Target, the SUKH-4 immunity protein from Actinomycetes: MPTTDAEIDVALARLRSLGEQLPYPGVWLPAARAESTGIVLAEDEGLSRLAVDPATGAVSLLDDDGAEPVNSALAAFVACAEAYLAARAEADALPDDADDELEALGERLAERFRQLDPVSVGDENRFWSVAAEELGYGTT

Starting nanobody binder, numbered sequentially along the chain: QLQLVESGGGLVQAGGSMRLSCAASRNLFIYGMGWHRQAPGKQRELVAKISGGEIEYADSVKGRFTISRDNTKNTVYLQMNSLKVEDTAVYYCAAVSSVSGDEYWGQGTQVTVSS

The predicted pose of the binder on its target:
């Protein structure tokens, strides 16, 4: 589904407000930047960029050698980001010795990602798959 | 879970060069990556790290060592030039999760610099 400039600007503003808590370690741009490969929203300079294809709405992580799918639509990326932060807040509230509960929380987050957008967790090495796994194994 | 495997170590003469590799079991988009080393009887020390678009080197290796990353191979490299006997150590690849803060370490690879 095509994504308009206005939709991109709204999503970027929300993502910037969430920024430091999100699993992508790159910097969220003050304004979306059009490039030949897509509309860039965030970049880990020299390493990767997070970008939207405005013709399809698809979100990818880009580097010098190619693109990795992240979400089928920008709205789905924002929904996954919000679900991640809710899960992170739950994780932070768990006792230090709640390892089983934390692992279960990571599994529930991965399932929530699948419900929101199957592309987000289409295999174990997708961006959101790794983020959910890392949350489930982290210390609170 | 992320697994890291180092390779490329061995014996080299002072003044020589060597490249270490660290193969990762998955993509590295959410990890900060680095190299550490531990010489006999010494504490493990940071050699180089690449995270958040920033590269940092220990003073003792600046200008001689270069960290780099190849995302198509899920691999991090340490190019070591102008090697000195004091560079002799076990070199460890490390990753730090941007999500959990957890650290992941490889098994280490021995680098021995002979005079």
């Amino acid at each position: 589904m095509p994504t308009t400039d206005a939709e991109i600007d709204v999503a970027l503003a929300r993502l910037r407000s969430l920024g430091e808590q999100l699993p992508y370690p790159g910097v969220w741009l003050p304004a979306a930047r059009a490039e030949s490969t897509g509309i860039v929203l965030a970049e880990d300079e020299g390493l990767s960029r997070l970008a939207v294809d405005p013709a399809t709405g698809a979100v990818s992580l880009l580097d010098d050698d190619g693109a990795e799918p992240v979400n089928s639509a920008l709205a789905a990326f924002v929904a996954c980001a919000e679900a991640y932060l809710a899960a992170r807040a739950e994780a932070d509230a768990l006792p230090d010795d709640a390892d089983d509960e934390l692992e279960a929380l990571g599994e529930r987050l991965a399932e929530r990602f699948r419900q929101l957008d199957p592309v987000s967790v289409g295999d174990e090495n997708r961006f959101w798959s790794v983020a959910a796994e890392e949350l489930g194994y982290g210390t609170t | 879970q992320l697994q890291l495997v180092e390779s490329g170590g061995g014996l080299v003469q002072a003044g020589g060069s060597m490249r270490l590799s660290c193969a990762a079991s998955r993509n590295l988009f959410i990890y900060g990556m680095g190299w550490h080393r531990q010489a006999p009887g010494k504490q493990r020390e940071l050699v180089a790290k690449i995270s958040g678009g920033e590269i940092e080197y220990a003073d003792s290796v600046k200008g001689r060592f270069t960290i780099s990353r190849d995302n198509t191979k899920n691999t991090v490299y340490l190019q070591m030039n102008s090697l000195k006997v004091e560079d002799t150590a076990v070199y460890y690849c490390a990753a730090v999760s941007s999500v959990s803060g957890d650290e992941y370490w490889g098994q280490g690879t021995q680098v021995t610099v002979s005079s």

All structures and binding outcomes here are computed predictions rather than measurements.

Is G52K predicted to bring about stronger binding than the starting design, which serves as the parent sequence? Binder G52, in CDR2, hydrogen-bonds through its backbone to target D44.

Result: No, predicted binding roughly matches the parent's. K52 keeps the same bond, which needs no particular side chain and so probably accounts for the tolerance. The parent sequence is kept, as it is whenever a candidate fails to beat it.

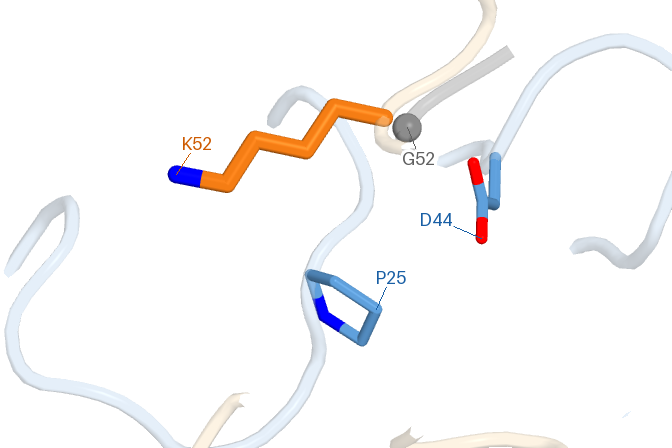
G52K near target P25 and D44, with the old side chain gray, the new one orange and target residues blue. Each close-up shows one of several predicted models, with close polar atoms joined by dashes; some don't hold up in repeat predictions, and the text doesn't count them.

Does F29L weaken the predicted interaction? Binder F29, in CDR1, rests against target S48, L61 and E68.

Result: Yes, the modelled interaction is far weaker. L29 reaches only target L61, suggesting that a smaller, branched side chain cannot cover the surface that the flat ring spans.

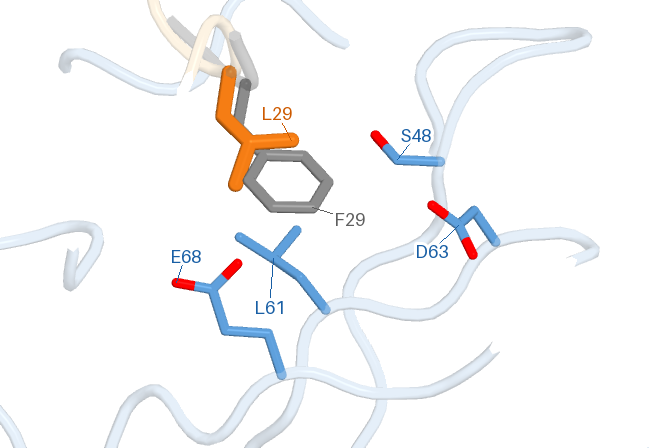
F29L beside target S48, L61, D63 and E68.

How does Y31Q+S98D affect complex formation? Binder Y31, in CDR1, lies against target V130 and E134 and hydrogen-bonds to the latter. Binder S98, in CDR3, hydrogen-bonds to the backbone of target P23.

Result: Complex formation is predicted to be strongly disfavoured. No reliable binding arrangement emerges, so the new contacts are unknown. Losing the ring or adding negative charge near an acidic surface could each be responsible.

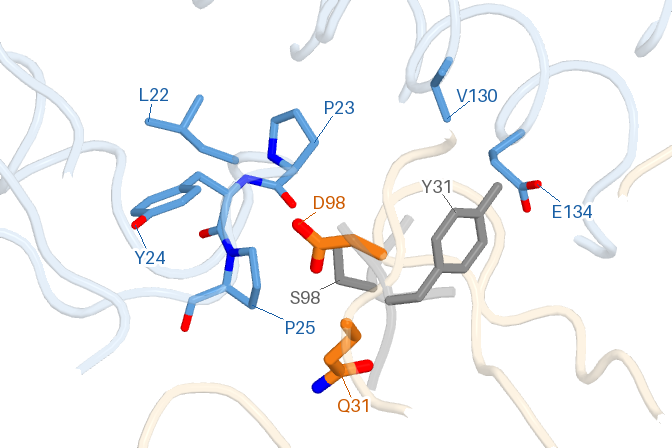
Y31Q+S98D, overlaid on the parent's pose, near target P23, P25, V130 and E134.

What happens to binding with I30L+Y31W? In CDR1, binder I30 nestles among target P23, F127, V130 and E134, while binder Y31 contacts the last two and hydrogen-bonds to E134.

Result: Predicted binding deteriorates sharply, and the binder's placement is uncertain. Tryptophan is bulkier than tyrosine and lacks its hydroxyl, which may matter, but this candidate alone cannot separate the swaps.

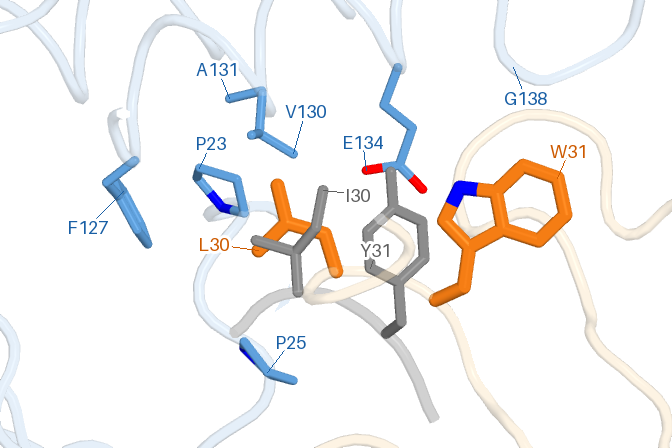
I30L+Y31W with target P23, F127, V130 and E134.

Should Y31Q+I50L be avoided? Binder Y31 meets target V130 and E134, and binder I50, in CDR2, touches target L47.

Result: Yes, computed binding drops steeply, leaving no trustworthy pose to inspect. Glutamine can hydrogen-bond but may be a poor substitute for an aromatic face. Reshaping binder position 50 could also contribute.

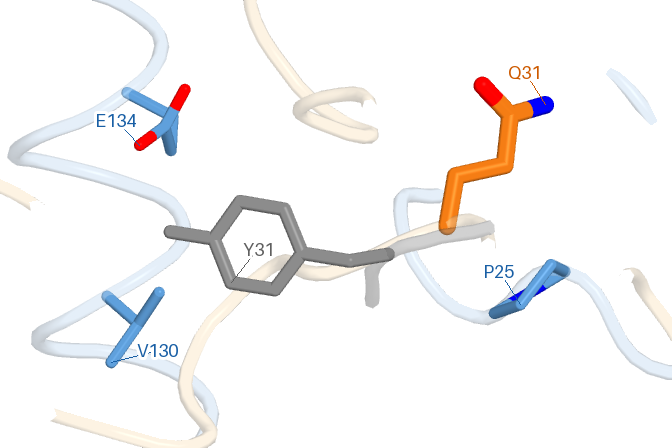
The Y31Q swap, overlaid on the parent's pose, near target P25, V130 and E134.

Is N27D predicted to give stronger binding than the parent sequence? Binder N27, in CDR1, hydrogen-bonds to the backbone of target N125.

Result: No, binding is predicted to weaken greatly. The bond disappears, and D27 sits near the negative charge of target E68. Aspartate has asparagine's shape without its hydrogen-bond donor, so both the missing bond and repulsion are likely costs.

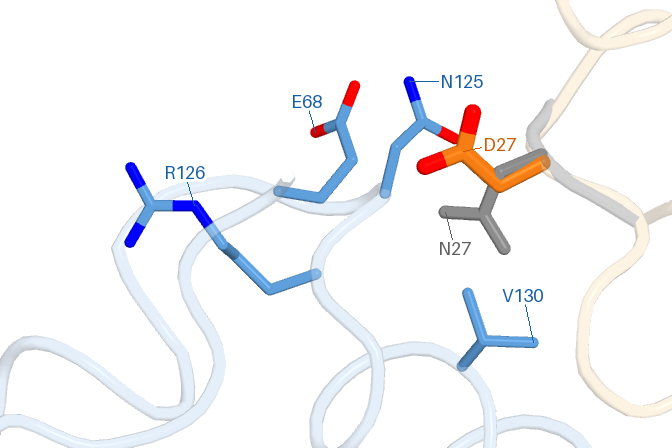
N27D near target E68, N125 and R126.

Does V99I weaken the modelled interaction? Binder V99, in CDR3, fits among target P23, Y84, A131, E134 and L135, and its backbone hydrogen-bonds to target R88.

Result: Yes, it weakens the predicted interaction. I99 loses the contact with target Y84 and the bond to R88, and binder I30 parts from target P23. The pocket seems too snug for an extra carbon.

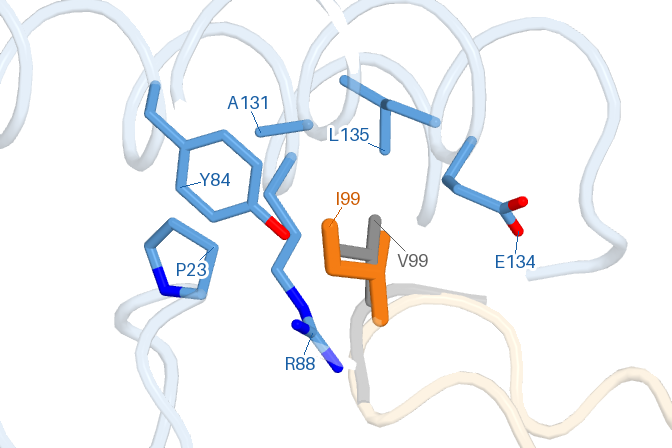
V99I among target P23, Y84, R88, A131, E134 and L135.

What does Y31R+V99T do to complex formation? Binder Y31 covers target V130 and E134, and binder V99 fills the largely nonpolar pocket by target A131 and L135.

Result: The complex is predicted to be heavily disfavoured, with no dependable geometry. Threonine would bring a hydroxyl into a greasy site, and arginine replaces a rigid ring with a flexible, charged chain. Either could be costly.

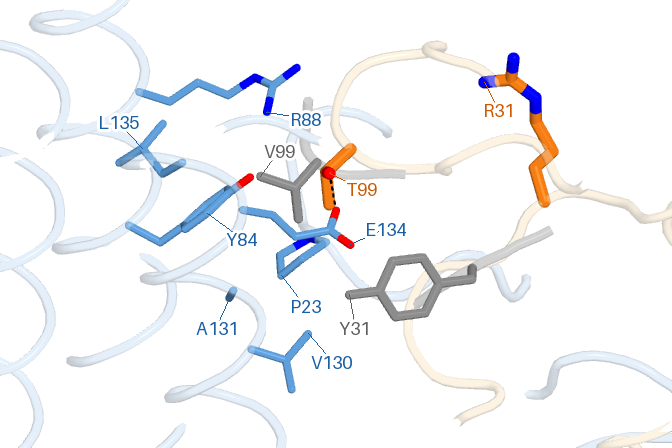
Y31R+V99T with target Y84, V130, A131, E134 and L135.

What happens when the binder carries F29M? The ring of binder F29 spans target S48, L61 and E68.

Result: Binding is expected to deteriorate greatly. Like leucine, M29 retains only target L61. Binder R26 also leaves target V130, and binder G52 loses its bond to target D44. Hydrophobic character alone appears insufficient at position 29.

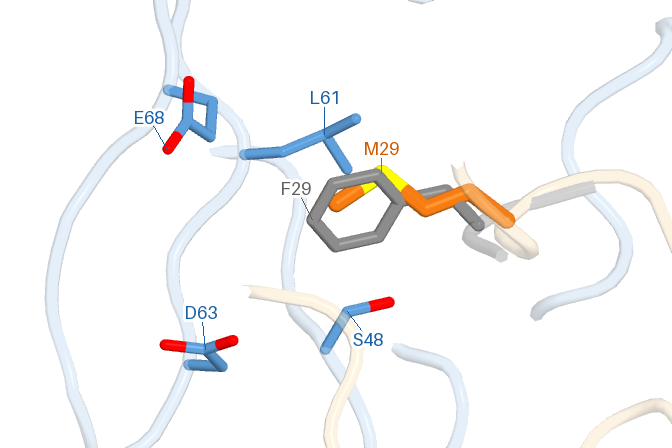
F29M beside target S48, L61, D63 and E68.

Should R26K be avoided? Binder R26, in CDR1, leans on target V130 and forms a salt bridge with target E133.

Result: Not necessarily; it is about neutral in the prediction. K26 preserves both interactions, although binder G52 loses its bond to target D44. Either long, positive side chain seems to serve.

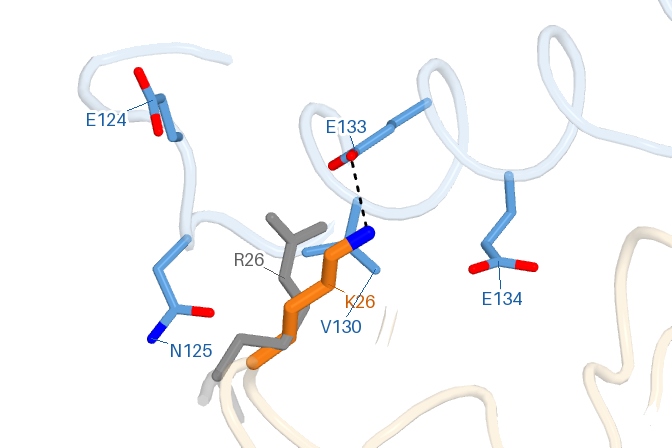
R26K near target E124, V130 and E133.

Is F29Y predicted to bring about stronger binding? Binder F29 lies across target S48, L61 and E68.

Result: Yes, computed binding strengthens, and this candidate becomes the parent sequence. Y29 keeps the ring's contacts, while binder N71 loses a hydrogen bond to the backbone of target L47. These contacts do not explain the gain, though the added hydroxyl may suit the polar rim around target D63.

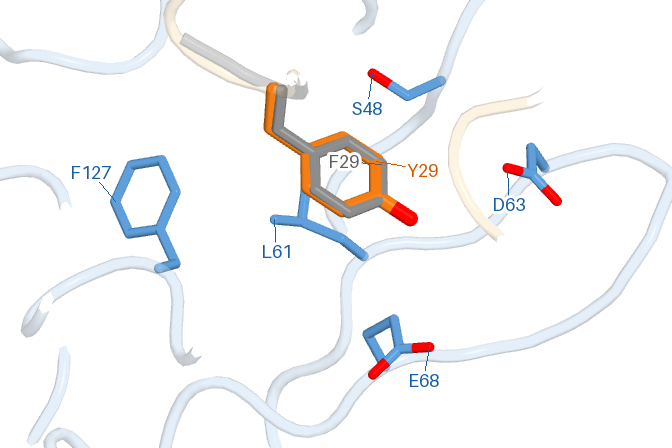
F29Y beside target S48, L61, D63 and E68.

Does G32I weaken the predicted interaction? Binder G32, in CDR1, has no consistent contact with the target.

Result: No, the computed interaction is essentially unaffected. I32 only grazes target P25. Small shifts elsewhere may cancel out: for instance, binder R26 trades a salt bridge with target E124 for a hydrogen bond to target N125.

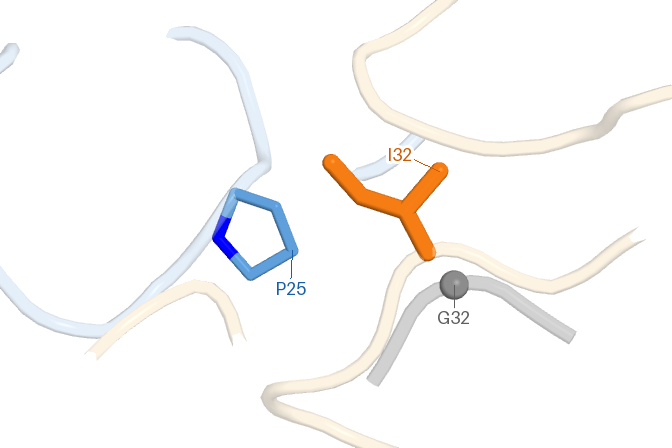
G32I next to target P25.

How does S51G affect complex formation? Binder S51, in CDR2, makes no lasting contact with the target.

Result: Complex formation is predicted to be favoured, and S51G joins F29Y in the parent sequence. G51 merely brushes target D44 and L47, so direct contact explains little. Glycine may let the loop settle more comfortably against this strand surface.

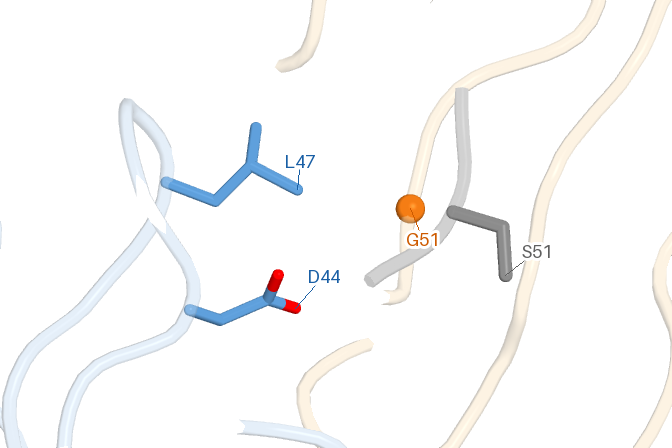
S51G near target D44 and L47.

What happens to binding with I30L alone? Binder I30 sits among target P23, F127, V130 and E134.

Result: Predicted binding stays about level, so the parent keeps I30. Leucine holds on to target P23, F127 and V130 and exchanges E134 for A131. This hydrophobic patch apparently accepts either branching pattern.

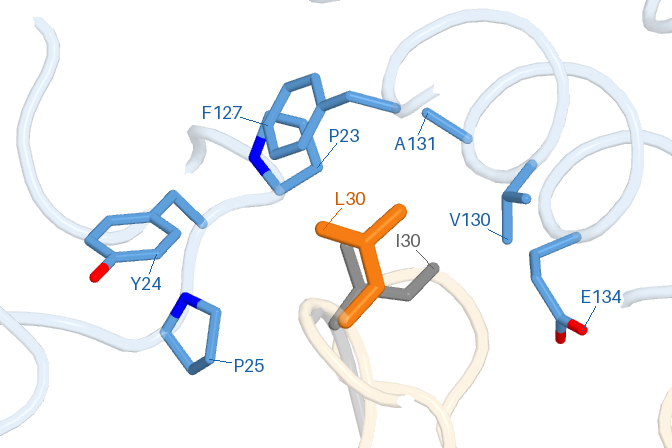
I30L among target P23, F127, V130, A131 and E134.

Should S97K be avoided? Binder S97, in CDR3, hydrogen-bonds to target E134.

Result: Yes, modelled binding falls sharply. This is despite K97 forming a salt bridge with target E134 and hydrogen bonds to the backbones of target E134 and G138. Binder V99 gains contact with target R88 but loses Y84 and E134, so the long lysine may unseat the loop from its pocket.

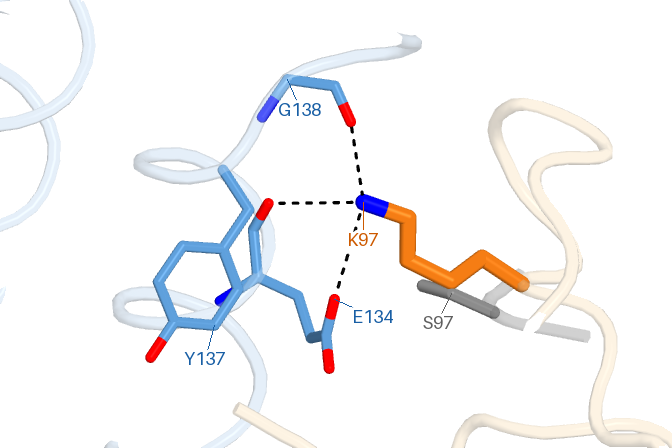
S97K near target E134, Y137 and G138.

Is I30L+D102R predicted to give stronger binding than the parent sequence? Binder I30 touches target P23, F127, V130 and E134. Binder D102, in CDR3, hydrogen-bonds to target T139 but lies close to the similarly charged target E134.

Result: Yes, binding is predicted to strengthen, and both swaps are carried forward. L30 again exchanges target E134 for A131. R102 stretches along target Y137, T139 and T140 and hydrogen-bonds to the T140 backbone. Since I30L alone is neutral in the same parent, D102R probably supplies the gain by removing repulsion and reaching along the target's tail.

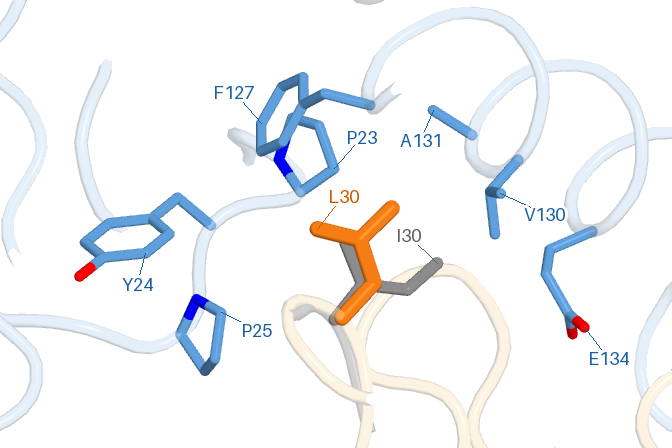
The I30L swap of I30L+D102R, among target P23, F127, V130 and A131.

The best design overall carries F29Y+I30L+S51G+D102R: QLQLVESGGGLVQAGGSMRLSCAASRNLYLYGMGWHRQAPGKQRELVAKIGGGEIEYADSVKGRFTISRDNTKNTVYLQMNSLKVEDTAVYYCAAVSSVSGREYWGQGTQVTVSS

It is predicted to bind far better than the start, with a confidently modelled interface in which binder Y29 also hydrogen-bonds to target D63.

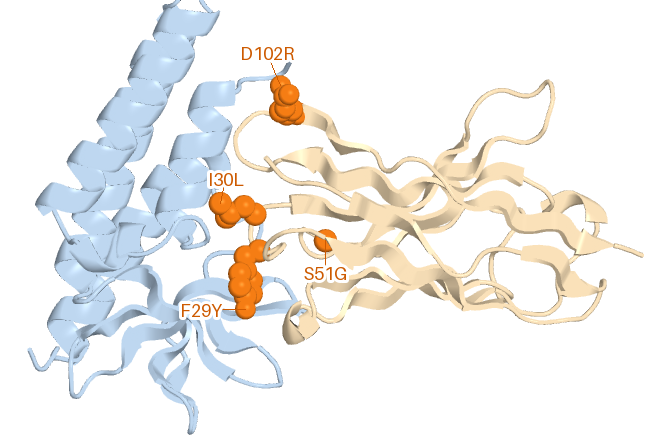
The final complex, with the target pale blue, the binder pale orange and side chains that differ from the start as orange spheres.

For this target, the predictions favour an interface carried mainly by CDR1 and CDR3. In CDR1, they favour an aromatic ring at position 29 over target S48, L61 and E68, with tyrosine ahead of phenylalanine. Arginine or lysine at 26 pairs with target E133, asparagine at 27 bonds to the backbone of target N125, and isoleucine or leucine at 30 covers the hydrophobic patch. Tyrosine at 31 looks worth keeping, although its replacements are tested only alongside other swaps.

In CDR3, the predictions favour a small serine at 97 beside target E134, a compact valine at 99 in the pocket, and arginine at 102 along the target's tail. CDR2 supports the interface at target D44 and L47 and does better with glycine than serine at 51.

They argue against leucine or methionine at binder position 29, negative charge at 27 and extra bulk at 99. Although the target surface is acidic, positive charge appears to help only where it fits: it is favoured at binder position 102, makes little difference at 52 and is strongly disfavoured as lysine at 97.